# Reshaping a minibinder against a bacterial glycosyltransferase

Our target is a group 2 family glycosyltransferase from Eubacteriales, or possibly one domain of it: MLGIVIANWNGEKLIDKCLTSLKNQEFKEFKIYIIDNDSRDNSRNIINGYKNELDIDLIEMDYNSGFAPANNIGIKKARNDGCEYILTLNNDVEVPKESLKNAISLIKTNKDYDVFQLFMINYFEREKCDAAGLTFDKKLLPAQVGYRENVKEVLKRDINIEGACAGAAIYTKKALEKVKLQNGDYFDSKFFAYYEDVDLSLRLKRAGFKSKLLKDSIVYHMHSATGNKTSGFKEYYLARNLFMYTKRNQPIENYKKAKNTYYRILIKNMIKNFNSDVMKSVLKGIKDGNKEAKNIEYKPY

Our starting design is an 80-residue minibinder: MTEKEKLEKKKIKEYKKKIEKLAKKAGRSKEEIKEFADVAEEYIEVAVDLYYDLDLSEEDNAKDIKDLGDDFLDLFKDYF

The predicted pose of the binder on its target:
Amino acid sequence: MLGIVIANWNGEKLIDKCLTSLKNQEFKEFKIYIIDNDSRDNSRNIINGYKNELDIDLIEMDYNSGFAPANNIGIKKARNDGCEYILTLNNDVEVPKESLKNAISLIKTNKDYDVFQLFMINYFEREKCDAAGLTFDKKLLPAQVGYRENVKEVLKRDINIEGACAGAAIYTKKALEKVKLQNGDYFDSKFFAYYEDVDLSLRLKRAGFKSKLLKDSIVYHMHSATGNKTSGFKEYYLARNLFMYTKRNQPIENYKKAKNTYYRILIKNMIKNFNSDVMKSVLKGIKDGNKEAKNIEYKPY
Amino acid sequence: MTEKEKLEKKKIKEYKKKIEKLAKKAGRSKEEIKEFADVAEEYIEVAVDLYYDLDLSEEDNAKDIKDLGDDFLDLFKDYF
């Protein structure tokens, strides 16, 4: 049984194409868990229109809880329903009809793996790769394999990945349960948004679980046309959460050695296109992230 | 006042003055110069907190904070 978990917020322009593509799948043995983060648009009416055609559990939140808490709710429900595989999926995707069938087939022949990246291609530029999986350097800085590269060139490579982007990732129930945080979270709810999948990927890697790109399981990804327009919102959380996940996922000595590099990278990238409000948001993010990191421990698995 | 607080105050004063001088040379408005000075203050506060969390010697902390402060000024020289 495959559980598909989708967080939705003001997705009226996105969710219809996503759900239509899931309806058209050749593989039929799945249940969809949609967590609606207090949308103010027509999203819920659109979702409800699919309930006669798709097995959908729609969970409506009273507020926008963020990506990580929403996905945790969906994963917990899918686990309780007996799902052995959990697909985290963005609402701004189109999934070709064969993609889930190919994914399940490949998973069954790759039983040494517990984390699977679906091959994400840019929806508007279908020759351009969007995400082929995560790798990490010695300081735990992530790289998105294949980002903006030609799809045919990416497919030619022997790609080894160390984690998955949660926009289209399958996790086994076994792996998620092994790395579940003490408070019951799979994704750390403190992250709200950004890097929560990096943190999960690093916990899974440290626990000995292997990750694989599923080249034959395509997802076309639109990169959400309606992003948060608040100046510095994304930059704040990227800065804050960097210190949180890097503190958790390496020995304290390694973290201490790398902190200078984290600070320099965050600041350097923003001075290029200076905006004082964005810079102040990043500096606040660094301050808050270091404060949160004091309460985070590295624990081996 | 702790050694951390003494160093912080000294470095804030130093780097605010340096960024104000650079911004004036670049022809920036009085309002812009204040914005750069405010950012420099917050940057140094964060840098000091960062290095005191590393539990290094006072000499090593002072050197590393100077290096970050000088990097900050160099990045703004390129921006201006």

The site is mostly helical. It offers hydrophobic side chains such as Tyr263, Ile267, Ile271, Phe274 and Leu283, among Arg264 and many lysines. The binder meets it mainly with its second and third helices. Residues numbered up to 80 are the binder's here, and those above 200 are the target's.

All structures and binding outcomes are model predictions, and experiments could tell a different story. Each round makes its swaps on the parent, the best design so far.

## 1. Positions 54 and 75

We begin with phenylalanine in place of Leu54 and asparagine in place of Leu75. Leu54, in a loop, touches Lys256 and Lys259, while Leu75, on helix 3, touches Lys268 and Ile271.

Computed binding goes up sharply, and this becomes the parent. Both positions keep their partners, Phe54 also reaches Ile252 and Tyr255, and Leu68 picks up Asn260. The ring's wider reach may explain the gain, though the swaps are not tested separately.

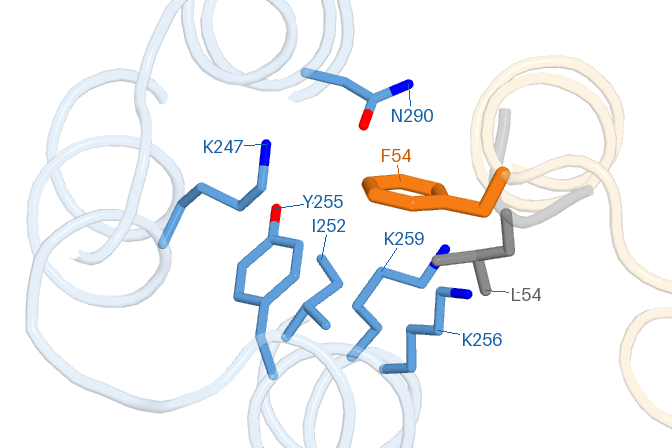
Phenylalanine (orange) in place of Leu54 (gray, overlaid from the old binder), with target Ile252, Tyr255, Lys256 and Lys259 in blue. Here and below, any dashes link polar atoms that lie close in one sampled model; the text counts only contacts that most of the models share.

## 2. Positions 42 and 67

Next come lysine in place of Glu42 and glutamate in place of Asp67. Glu42, on helix 2, rests against Leu283, and Asp67, on helix 3, makes a backbone hydrogen bond to Arg264.

Computed binding goes down steeply, so the parent stays. The variant has no reliable placement on the target. Perhaps the added positive charge suits this lysine-rich surface poorly.

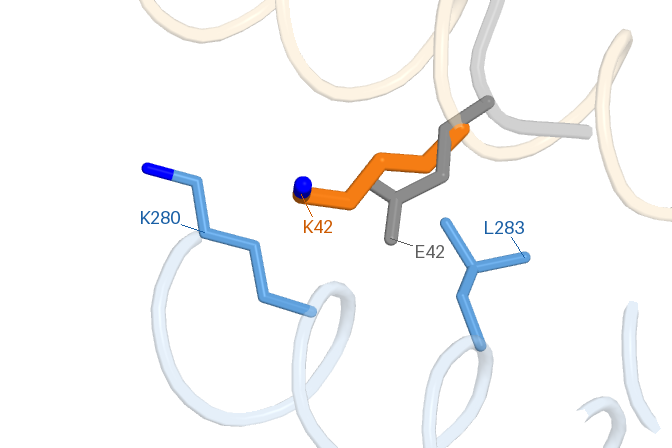
Lysine in place of Glu42, with target Lys280 and Leu283.

## 3. Positions 49 and 50

On helix 2, take asparagine in place of Asp49 and phenylalanine in place of Leu50. Asp49 only grazes Lys287 and Asn290. Leu50 sits among Phe243, Lys259, Tyr263 and Asn290, with a backbone hydrogen bond to Lys259.

The pair sends computed binding far down and is dropped. Asn49 finds no lasting partner, and Phe50 keeps leucine's neighbours without the hydrogen bond. The ring may fit poorly, or the lost negative charge may matter.

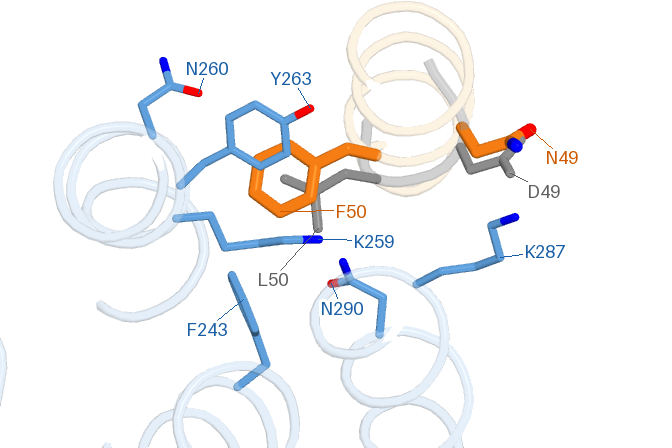
Phenylalanine in place of Leu50 and asparagine in place of Asp49, with target Phe243, Lys259, Tyr263, Lys287 and Asn290.

## 4. Position 71

Now consider threonine in place of Asp71, which lies on helix 3 against Arg264.

Down goes computed binding, by a wide margin, and we keep the parent. There is no trustworthy complex to inspect, but a negative charge beside that arginine probably matters.

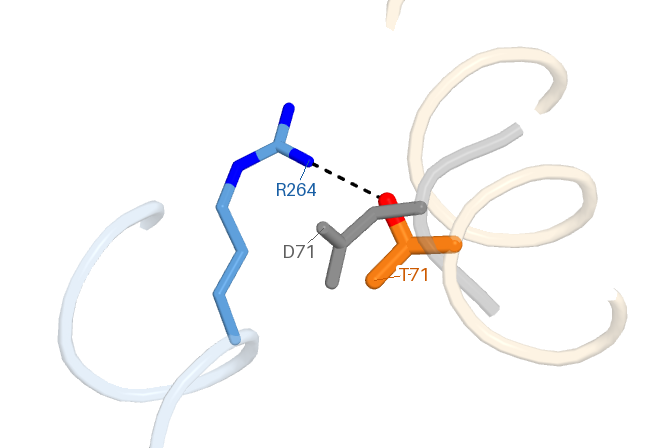
Threonine in place of Asp71, with target Arg264.

## 5. Position 43

This round puts tryptophan in place of Tyr43. From helix 2, the tyrosine touches Tyr263, Ile267 and Leu283 and makes a backbone hydrogen bond to Tyr263.

Computed binding goes down, and tyrosine stays. Trp43 touches the same residues but lacks the hydrogen bond. Val46 also loses Tyr263, and Asp53 loses its salt bridge to Lys294, suggesting that the larger ring shifts the helix.

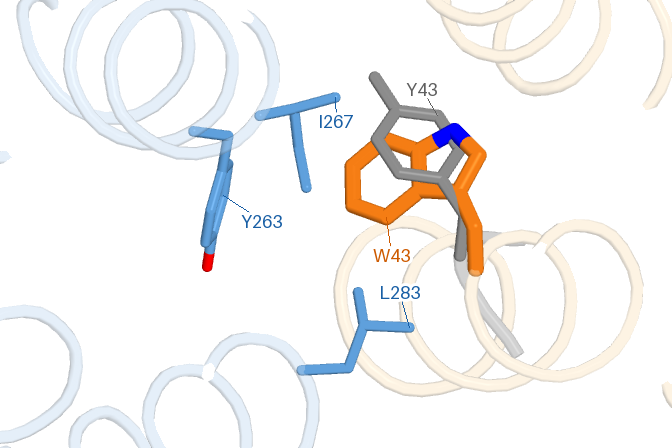
Tryptophan in place of Tyr43, with target Tyr263, Ile267 and Leu283.

## 6. Positions 71 and 75

What about phenylalanine in place of Asp71, with tyrosine in place of Asn75? The aspartate meets Arg264, and the asparagine meets Lys268 and Ile271.

Computed binding goes a long way down, and neither swap is kept. The binder's placement becomes uncertain. As in round 4, losing the acid beside Arg264 may be enough, though the bulky rings could contribute.

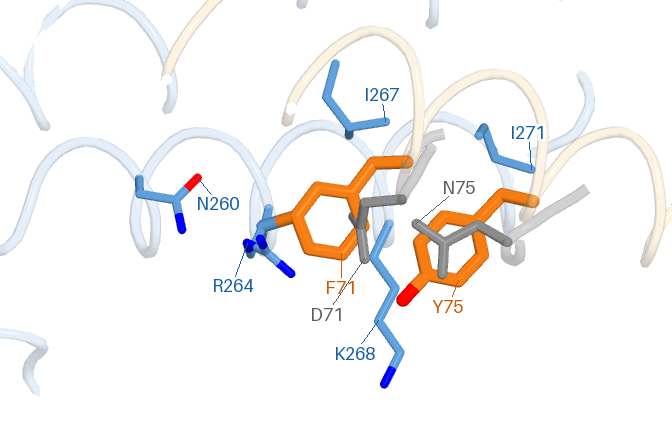
Tyrosine in place of Asn75 and phenylalanine in place of Asp71, with target Arg264, Ile267, Lys268 and Ile271.

## 7. Positions 53 and 68

Here we have tyrosine in place of both Asp53 and Leu68. Asp53, on helix 2, hydrogen-bonds to Asn290 and forms a salt bridge with Lys294. Leu68, on helix 3, leans on Asn260, Tyr263 and Arg264.

The parent stands, because computed binding goes down heavily. No dependable arrangement emerges, so a broken charge pair and crowding at position 68 are only possible explanations.

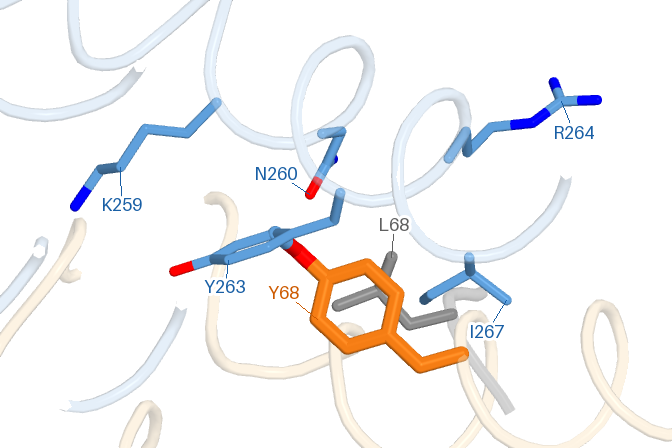
Tyrosine in place of Leu68, with target Asn260, Tyr263 and Arg264.

## 8. Positions 46 and 50

Helix 2 now receives tryptophan in place of Val46 and tyrosine in place of Leu50. Val46 touches Tyr263, Leu283 and Ile286, and Leu50 sits a turn away among Phe243, Lys259, Tyr263 and Asn290.

These swaps take computed binding far down, and both are discarded. The prediction cannot settle on a bound position. Plausibly, this stretch has too little room for large rings.

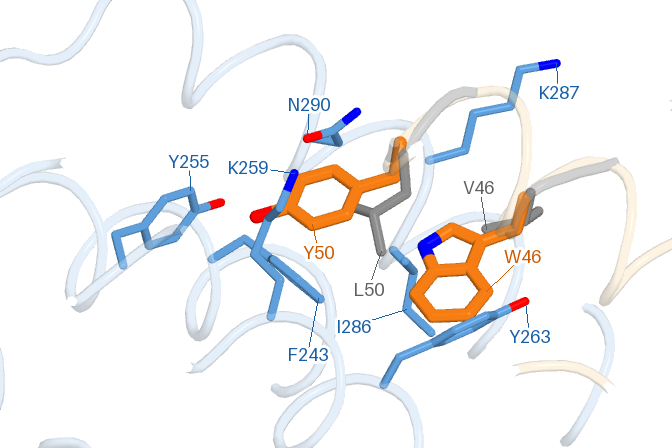
Tyrosine in place of Leu50 and tryptophan in place of Val46, overlaid on the parent's pose, with target Phe243, Lys259, Tyr263 and Ile286.

## 9. Positions 54 and 75

Next we see aspartate in place of Phe54 and leucine in place of Asn75. Phe54 spans Ile252, Tyr255, Lys256 and Lys259, while Asn75 touches Lys268 and Ile271.

Computed binding goes down sharply, leaving the parent unchanged. Asp54 makes no stable contact, Leu75 retains only Ile271, and the salt bridge from Asp53 to Lys294 disappears. Position 54 seems to need hydrophobic surface more than a charge to match the lysines, although position 75 changes too.

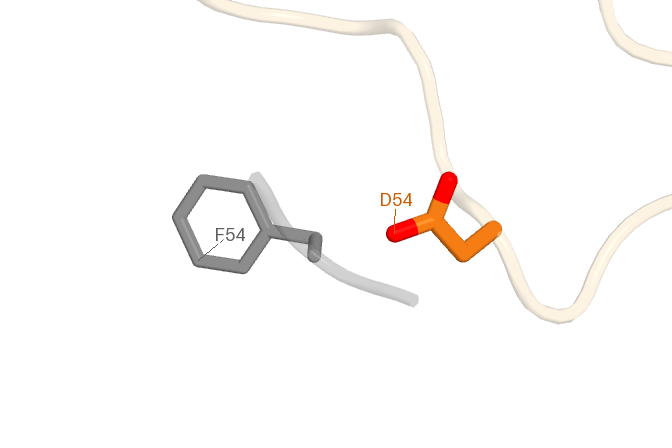
Aspartate in place of Phe54, with the old binder overlaid on the new pose and no target residue near enough to draw.

## 10. Position 64

On helix 3, try glutamate in place of Asp64, which has no consistent contact with the target.

Computed binding goes up, giving us a new parent. Glu64 hydrogen-bonds to Asn260, probably because the extra methylene brings the same acidic group within reach. Nearby, Tyr51 gains contact with Tyr263 and a hydrogen bond to the backbone of Lys259, while Leu50 stops packing against both.

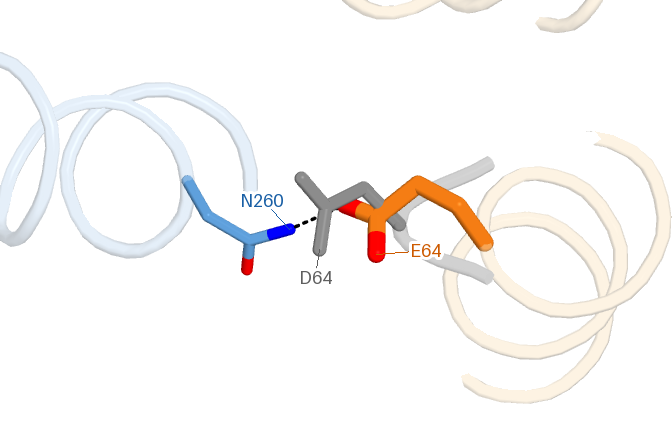
Glutamate in place of Asp64, with target Asn260.

## 11. Position 79

At the end of helix 3 comes leucine in place of Tyr79, whose partners are Ile271 and Phe274.

Computed binding goes down a great deal, so tyrosine remains. Leu79 touches the same partners, and the contacts alone do not explain the drop. An aromatic ring may cover them better.

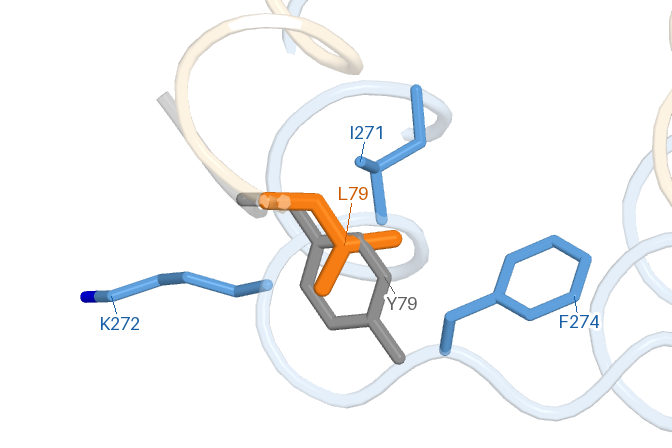
Leucine in place of Tyr79, with target Ile271, Lys272 and Phe274.

## 12. Positions 39 and 43

Back on helix 2, we have phenylalanine in place of Val39 and leucine in place of Tyr43. Val39 meets Phe274 and Met279. Tyr43 meets Ile267 and Tyr263, with its backbone hydrogen bond to the latter.

Together they drive computed binding far down, and the parent holds. Phe39 adds Ser276, Lys280 and Leu283, but Leu43 keeps only Ile267. Taken with round 5, this suggests that the tyrosine's hold on Tyr263 matters, though Phe39 may share the blame.

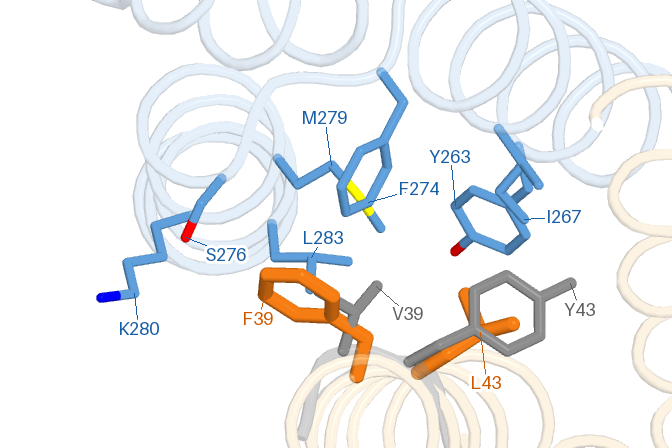
Phenylalanine in place of Val39 and leucine in place of Tyr43, with target Tyr263, Ile267, Phe274, Met279 and Leu283.

## 13. Positions 42 and 51

The same helix gets phenylalanine in place of Glu42 and valine in place of Tyr51. Glu42 touches Leu283. Tyr51 lies against Lys259, Asn260 and Tyr263 and hydrogen-bonds to the backbone of Lys259.

Up goes computed binding, and both swaps carry forward. Phe42 spreads over Lys280, Leu283 and Lys284, likely using the lysines' hydrocarbon stems. Val51 only brushes Asn260, but Leu50 regains Lys259 and Tyr263 and adds Ile286. The gain could come from the new ring, from room made for Leu50, or from both.

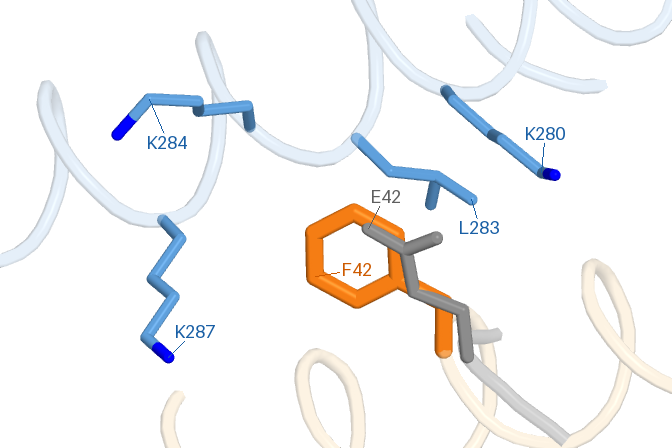
Phenylalanine in place of Glu42, with target Lys280, Leu283, Lys284 and Lys287.

## 14. Position 75

Now take aspartate in place of Asn75, which sits against Lys268 and Ile271.

Computed binding holds about level, and the parent is retained. Asp75 keeps both neighbours, and the contact between Asp71 and Arg264 becomes a salt bridge. An extra charge at position 75 apparently adds little.

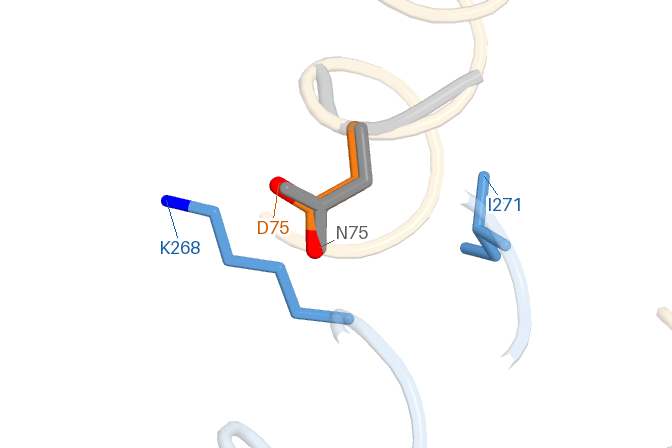
Aspartate in place of Asn75, with target Lys268 and Ile271.

## What this target wants

The best design is the one from round 13, with computed binding far above the start: MTEKEKLEKKKIKEYKKKIEKLAKKAGRSKEEIKEFADVAEFYIEVAVDLVYDFDLSEEDNAKEIKDLGDDFLDNFKDYF

It differs from the starting design in carrying Phe42, Val51, Phe54, Glu64 and Asn75.

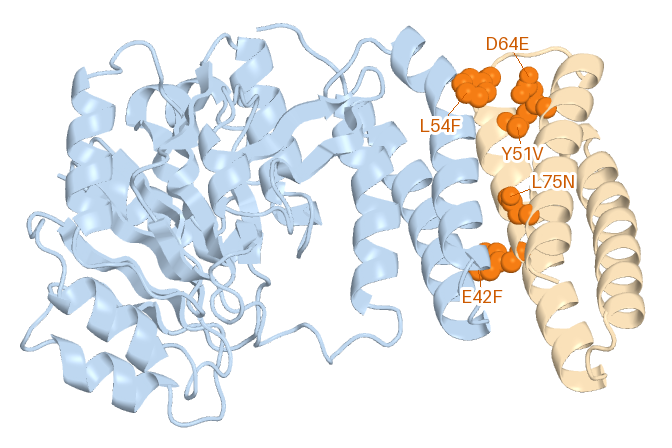
The final complex, with the target pale blue, the binder pale orange and the side chains that differ from the start as orange spheres.

The predictions favor a hydrophobic face with carefully sized side chains. That means tyrosine at binder positions 43 and 79, and compact aliphatic residues at 39, 46, 50 and 68, with Phe36 and Phe76 resting on target Phe274. They also favor phenylalanine at 42 and 54, where a ring can lie along target lysines, although each arrives with a companion swap.

Around that face, the predictions favor acids that reach a target partner: Asp53 at Lys259, Asn290 and Lys294, Glu64 at Asn260, and Asp71 at Arg264. Position 75 accepts asparagine or aspartate, and position 51 can be as small as valine alongside Phe42.

Single swaps argue against giving up Tyr43, Asp71 or Tyr79. Paired swaps argue, less directly, against lysine at 42, aspartate at 54, and large rings at 39, 46, 50, 53 or 68.